# Nanobody variants against ribonuclease P protein

The target is the ribonuclease P protein component from Pseudomonadota.

Target sequence: MHSLPRNCRLHKATEFAAIINLKYQVSGDLIQIYMKPNRLGYARLGLIVSKKIERHAVKRNRIKRILRETFRRNRLNDQTNEIDWVIRLRRSVAKNESIKLATETRLLMLQLQQCHG

Starting nanobody, numbered sequentially: EVQLVESGGGVVQPGGSLRLSCAASGFIFTDYIMYWYRQAAGIERELIASILSGGSAVYVDSVKGRFTISRDNSENTMYLQMNSLRAEDTGLYYCAASENLRGSESTEPTEVYWGQGTLVTVSS

Backbone model:
């Protein structure tokens, strides 16, 4: 099983709200990313992929899987990064756009990490 | 009102160079993250590079070492230096901007602003 560990996932609405309201954020064509420093010793990820943006559950699950995989790979490049991340989907993602989604996610996360400074 | 105006596109042979510019107005330039996106025919536009107000930049792998994004905060202008151009670099290049807000200021999502695009054609 190559899924993101459960302790690295955000679950509580109050955690999402705290991260979003801190406003350390960047927006691209497909996604908006928020970050908040934490003191856990590892990064966590929350995803907002709403039914308003993508009605079909199968497609939402595919998008979440791409985002979780991108996050897992990015985590290996920042051993001192104690950050809670929230990624919000801005528009539906076609199957042939999976690489574009992963690429935008990786670049925008890297860019936001440079703001951590 | 926010305006982003790209220029510098054109026709160039493989191996050649172009420098794109994006003139920005209507916002405090140093409060914004600037981006270059490109759109090849029949494909949705994709992010290729971005740059913070302090000059830190990131690139997609396909342009690393060939393209350099830069910005001049005193001139409210972003640039893309494109070297060693290839046929697959052909496309419409868009400037984009989004505000980087720090702290708890607004509950609304950050808006992304777009230019009209400038065409780059790499052909022999």

All structures are predictions, and each outcome comes from comparing computed interfaces, with nothing measured.

## Isoleucine 51 to leucine, serine 104 to alanine

With both mutations, the nanobody is predicted to bind far more weakly than its parent, the starting design. The parent's Ile51 hydrogen-bonds through its backbone to target Gln111, while Ser104 only grazes target Lys23. The variant cannot be placed reliably, leaving the cause unresolved.

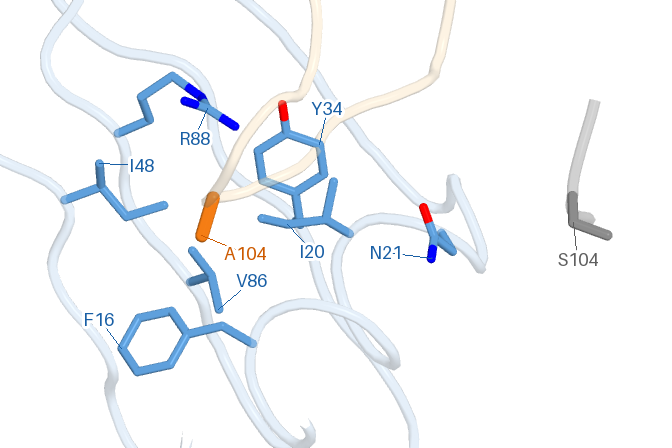
Serine 104 to alanine, overlaid on the parent's pose, with the old side chain gray, the new one orange and target residues including Ile20 and Asn21 blue. Each close-up shows one of several predicted models, with close polar atoms joined by dashes; only those that persist from model to model count as bonds in the text.

## Tyrosine 35 to glycine

The design bearing this CDR1 mutation is expected to stick far worse than the parent. Tyr35 lies against target Val26 and hydrogen-bonds to the target's Ser27 backbone. Glycine has no side chain to do either, which probably explains why no dependable complex emerges.

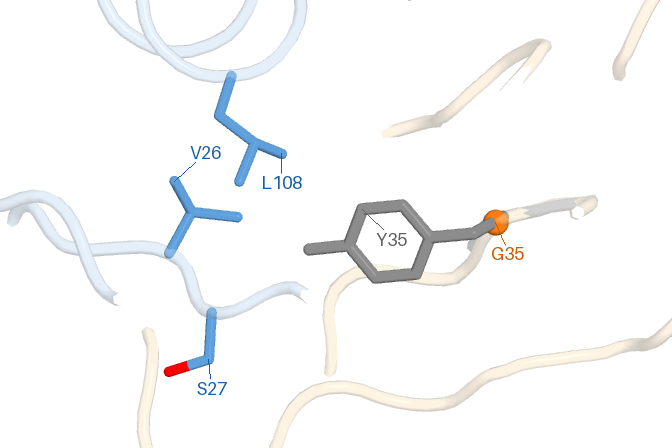
Tyrosine 35 to glycine, with target Val26, Ser27 and Leu108.

## Proline 109 to asparagine

Compared with the parent, this CDR3 variant shows about the same predicted affinity and is not kept. Pro109 merely brushes target Gln32 and asparagine makes no lasting contact, so little seems at stake.

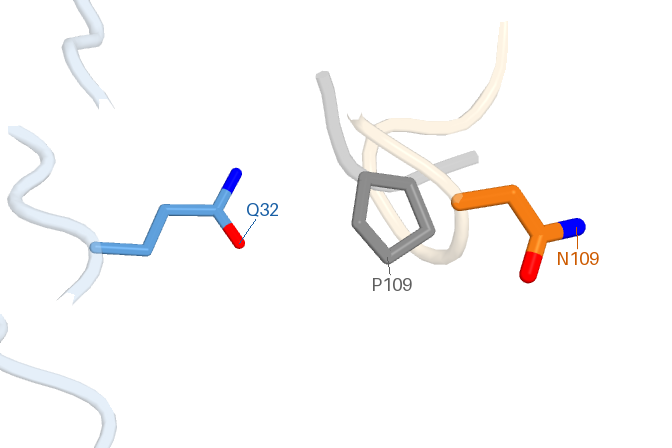
Proline 109 to asparagine, with target Gln32.

## Isoleucine 33 to leucine

Under this CDR1 mutation, predicted affinity rises, and the design becomes the parent. Leu33 keeps the contact with target Val26 and also reaches target Gln111. Branching farther from the backbone may suit this gap, apparently outweighing a lost salt bridge between binder Glu44 and target Arg91.

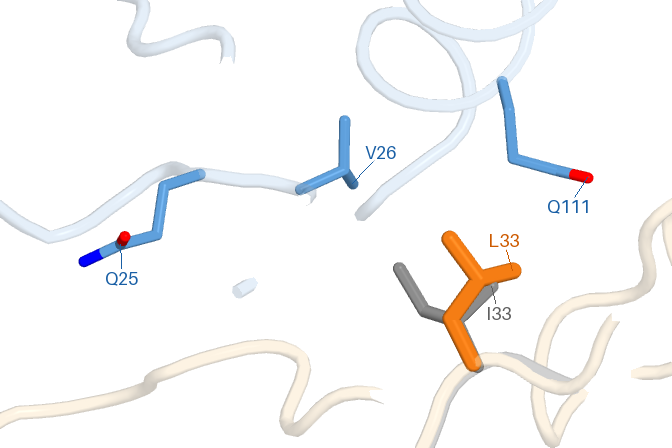
Isoleucine 33 to leucine, with target Gln25, Val26 and Gln111.

## Leucine 101 to tryptophan, arginine 102 to leucine

Against the parent, this CDR3 pair loses heavily on predicted binding. Beforehand, Leu101 skims target Lys23 and Gln25, and Arg102 has no stable partner. The variant has no credible placement, and such sparse contacts do not explain why.

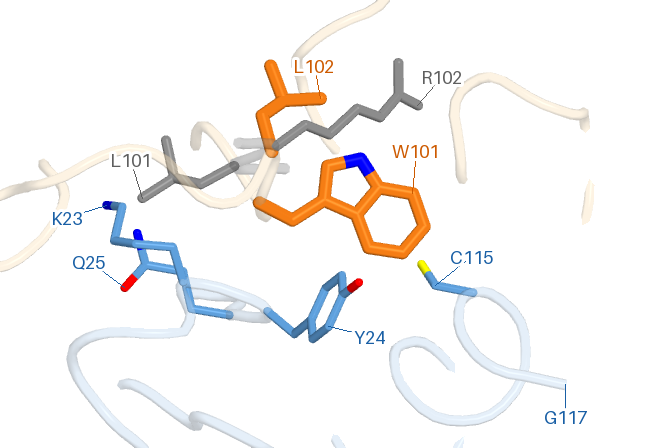
Leucine 101 to tryptophan and arginine 102 to leucine, with target Lys23, Tyr24 and Gln25.

## Leucine 52 to arginine, leucine 101 to tryptophan

For this pair, the computed call is weaker binding than the parent. In CDR2, Leu52 rests on target Gln111, Gln114 and Cys115, while arginine retains only Gln111 and Cys115. Binder Ile51 loses its backbone hydrogen bond to target Gln111, though binder Ser56 gains a bond to target Gln114. Trp101 stays as peripheral as the leucine it replaces. A poorer fit against the target helix is plausible, but neither mutation is tested alone.

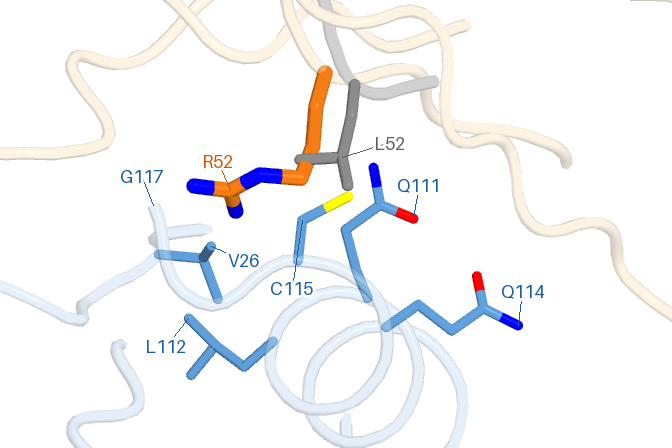
Leucine 52 to arginine, with target Gln111, Gln114 and Cys115.

## Arginine 102 to isoleucine, serine 104 to glycine

With these CDR3 mutations, the nanobody is modelled as binding more weakly than the parent. Position 102 gains faint contacts with target Lys23 and Cys115, and position 104 now grazes target Asn21 as well as Lys23. Elsewhere, binder Tyr35 comes off target Leu108, and binder Ile51 loses its bond to target Gln111, suggesting that the altered loop shifts the wider interface.

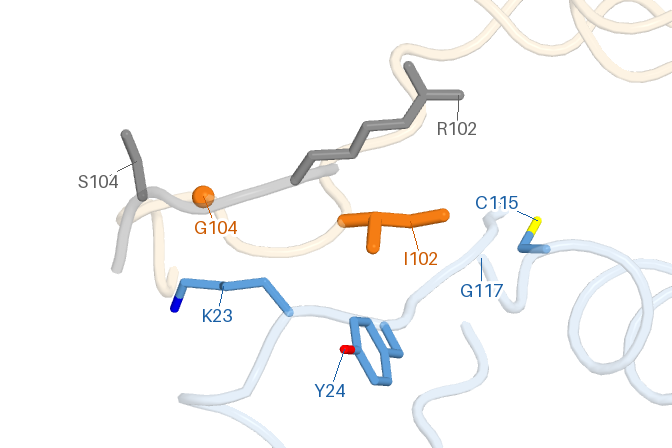
Arginine 102 to isoleucine and serine 104 to glycine, with target Lys23, Tyr24 and Cys115.

## Aspartate 31 to arginine, glycine 54 to serine

The design bearing these CDR1 and CDR2 mutations is expected to stick better than the parent, and both are carried forward. Neither position holds a steady target contact before or after, so direct interactions do not explain the gain. Altered charge or loop flexibility might contribute.

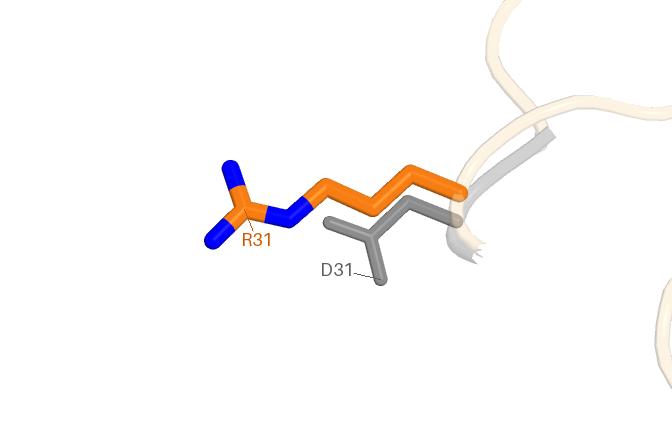
Aspartate 31 to arginine, with no target residue near enough to draw.

## Serine 98 to tyrosine, glycine 103 to proline

Compared with the new parent, this CDR3 pair brings a large loss of predicted affinity. Ser98 hydrogen-bonds to the target's Ser27 backbone, whereas tyrosine lies over target Ser27 and Gly28 and bonds to the Asp29 backbone. Position 103 still grazes target Lys23. Binder Ile51 loses its bond to target Gln111, and binder Ser56 trades packing for a hydrogen bond at target Gln114. The bulky ring may displace the nanobody, or proline may constrain the loop.

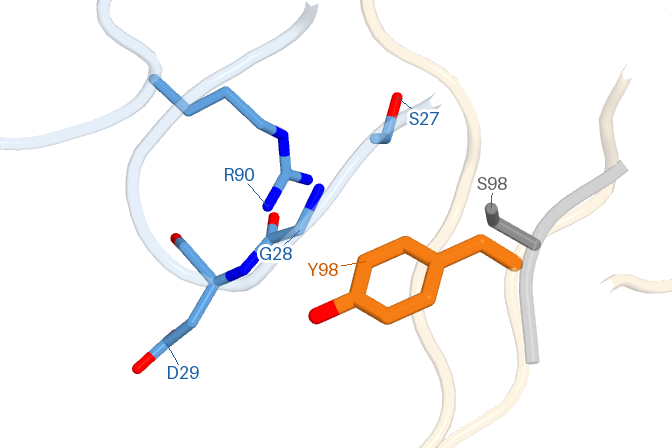
Serine 98 to tyrosine, with target Ser27, Gly28, Asp29 and Arg90.

## Serine 56 to threonine, arginine 102 to tyrosine

Against the parent, this design is predicted to lose on binding. Thr56 in CDR2 preserves serine's backbone bond to target Gln111 and its packing against target Gln114. Tyr102, like arginine, just brushes target Lys23. These unchanged contacts leave the decline unexplained.

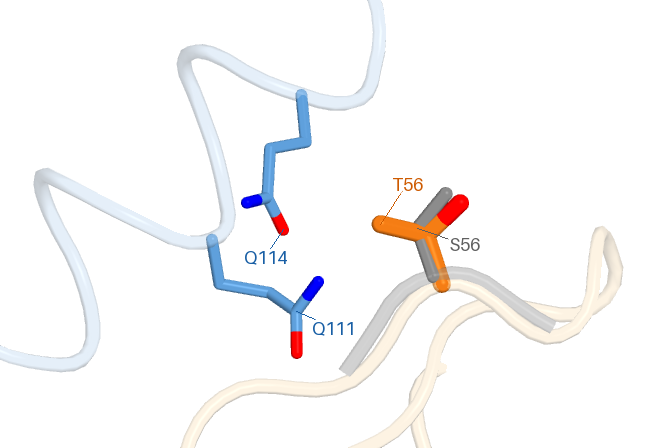
Serine 56 to threonine, with target Gln111 and Gln114.

## Arginine 102 to isoleucine, serine 104 to aspartate

Here the computed call is much weaker binding than the parent. Ile102 settles against target Tyr24 and Cys115 where arginine only skimmed target Lys23, and position 104 remains unengaged. The added packing does not account for a loss. Both mutations make CDR3 more negative, but whether that matters is uncertain.

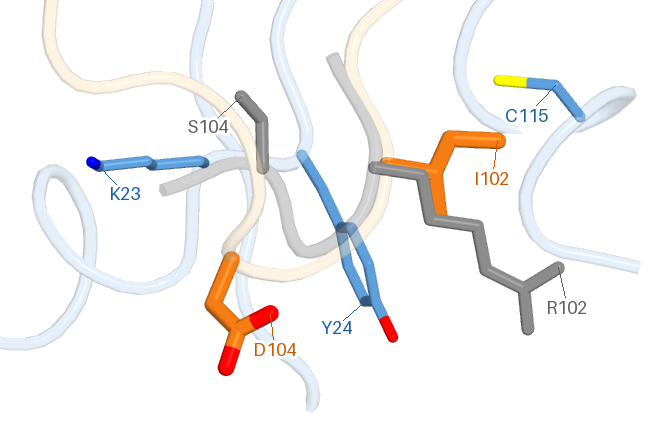
Arginine 102 to isoleucine and serine 104 to aspartate, with target Lys23, Tyr24 and Cys115.

## Serine 50 to glutamine

With this CDR2 mutation, the nanobody is predicted to bind far more weakly than the parent. Ser50 hydrogen-bonds to target Gln111, and the variant finds no reliable docking position. Glutamine can also form hydrogen bonds, but is probably too long for the space.

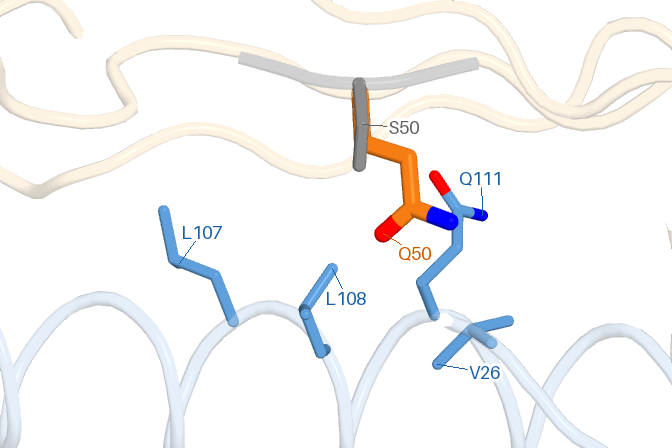
Serine 50 to glutamine, overlaid on the parent's pose, with target Val26, Leu107, Leu108 and Gln111.

## Asparagine 100 to leucine, glutamate 111 to lysine

The design bearing these CDR3 mutations is expected to stick far better than the parent, and replaces it. Asn100 only brushes target Gln25, Val26 and Cys115, whereas leucine nestles against target Tyr24 and Val26. Binder Gly103 gains a backbone-to-backbone hydrogen bond with target Lys23, and binder Thr110 switches its bond from target Gln25 to Ser27.

A nonpolar side chain plausibly suits this patch and draws the loop along the target strand. Binder position 111 has no steady contact in either form, but its charge reversal may share the credit.

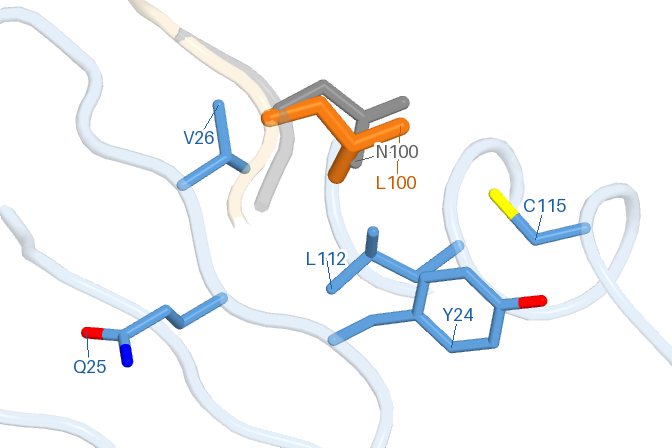
Asparagine 100 to leucine, with target Tyr24, Gln25 and Val26.

## Leucine 33 to alanine, leucine 52 to isoleucine

Compared with the new parent, this design shows a loss of predicted affinity. Ala33 gives up target Gln111 and scarcely reaches target Val26, while Ile52 keeps target Gln111 and Cys115 but loses Gln114. Binder Leu100 also leaves target Tyr24, and binder Gly103 loses its bond to target Lys23. Reduced packing at either mutated site may loosen CDR3.

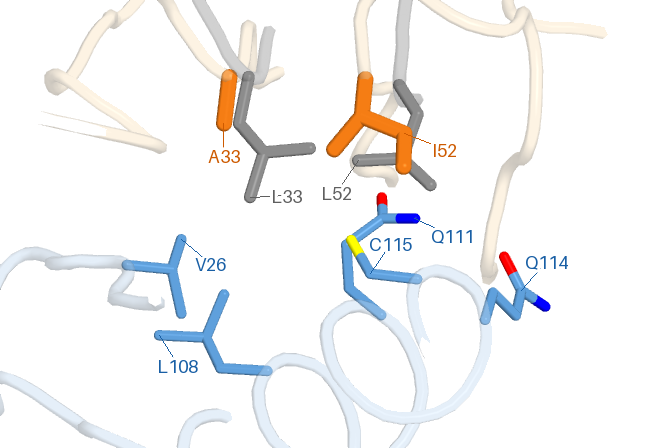
Leucine 33 to alanine and leucine 52 to isoleucine, with target Val26, Gln111, Gln114 and Cys115.

## Serine 98 to lysine, glutamate 108 to glutamine

Under these CDR3 mutations, predicted affinity falls far below the parent's, and the modelled complex is unreliable. In the parent, Ser98 sits against target Ser27 and bonds to its backbone, while Glu108 only grazes target Gln32. Lysine, like tyrosine, may be too large at position 98, though neither is tested alone.

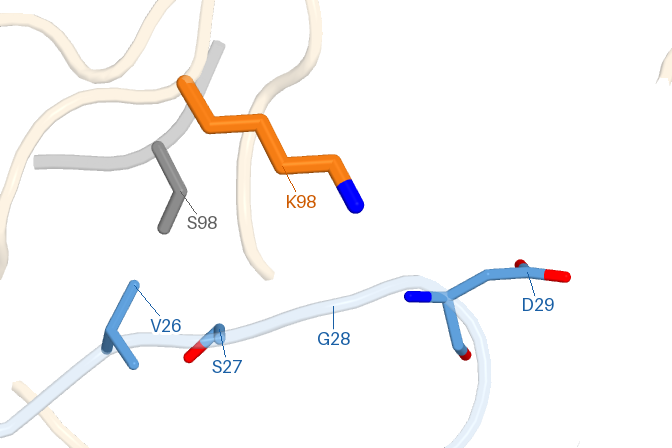
Serine 98 to lysine, with target Val26, Ser27, Gly28 and Asp29.

## The resulting nanobody and what the target favors

The best design carries Leu33, Arg31, Ser54, Leu100 and Lys111. It is confidently modelled and predicted to bind far better than the start.

Final sequence: EVQLVESGGGVVQPGGSLRLSCAASGFIFTRYLMYWYRQAAGIERELIASILSSGSAVYVDSVKGRFTISRDNSENTMYLQMNSLRAEDTGLYYCAASELLRGSESTEPTKVYWGQGTLVTVSS

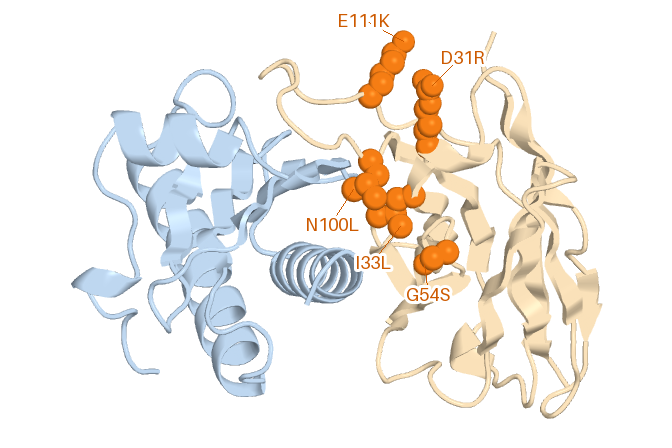
The final complex, with the target pale blue, the binder pale orange and side chains that differ from the start as orange spheres.

The predictions favor a binder that grips both the target strand from Lys23 to Ser27 and the helix around Gln111. Leucine suits binder positions 33, 52 and 100, together covering target Tyr24, Val26, Gln111, Gln114 and Cys115. Binder Tyr35 spans strand and helix, bonding to target Ser27 and resting on target Leu108. Small hydroxyl side chains appear best at binder positions 50 and 98. The framework contributes contacts not probed by mutation, including Tyr37 and Arg45 with target Asp29, and Leu47 with the helix.

The predictions discourage stripping the side chain from binder position 35 or lengthening it at 50. Paired mutations also argue, less directly, against bulk at 98, shrinking Leu33, replacing Leu52 or disturbing the bond from binder Ile51 to target Gln111. Every design that replaces binder Arg102 fares worse, always alongside another mutation, so sparse contacts are no assurance that a position is free to change.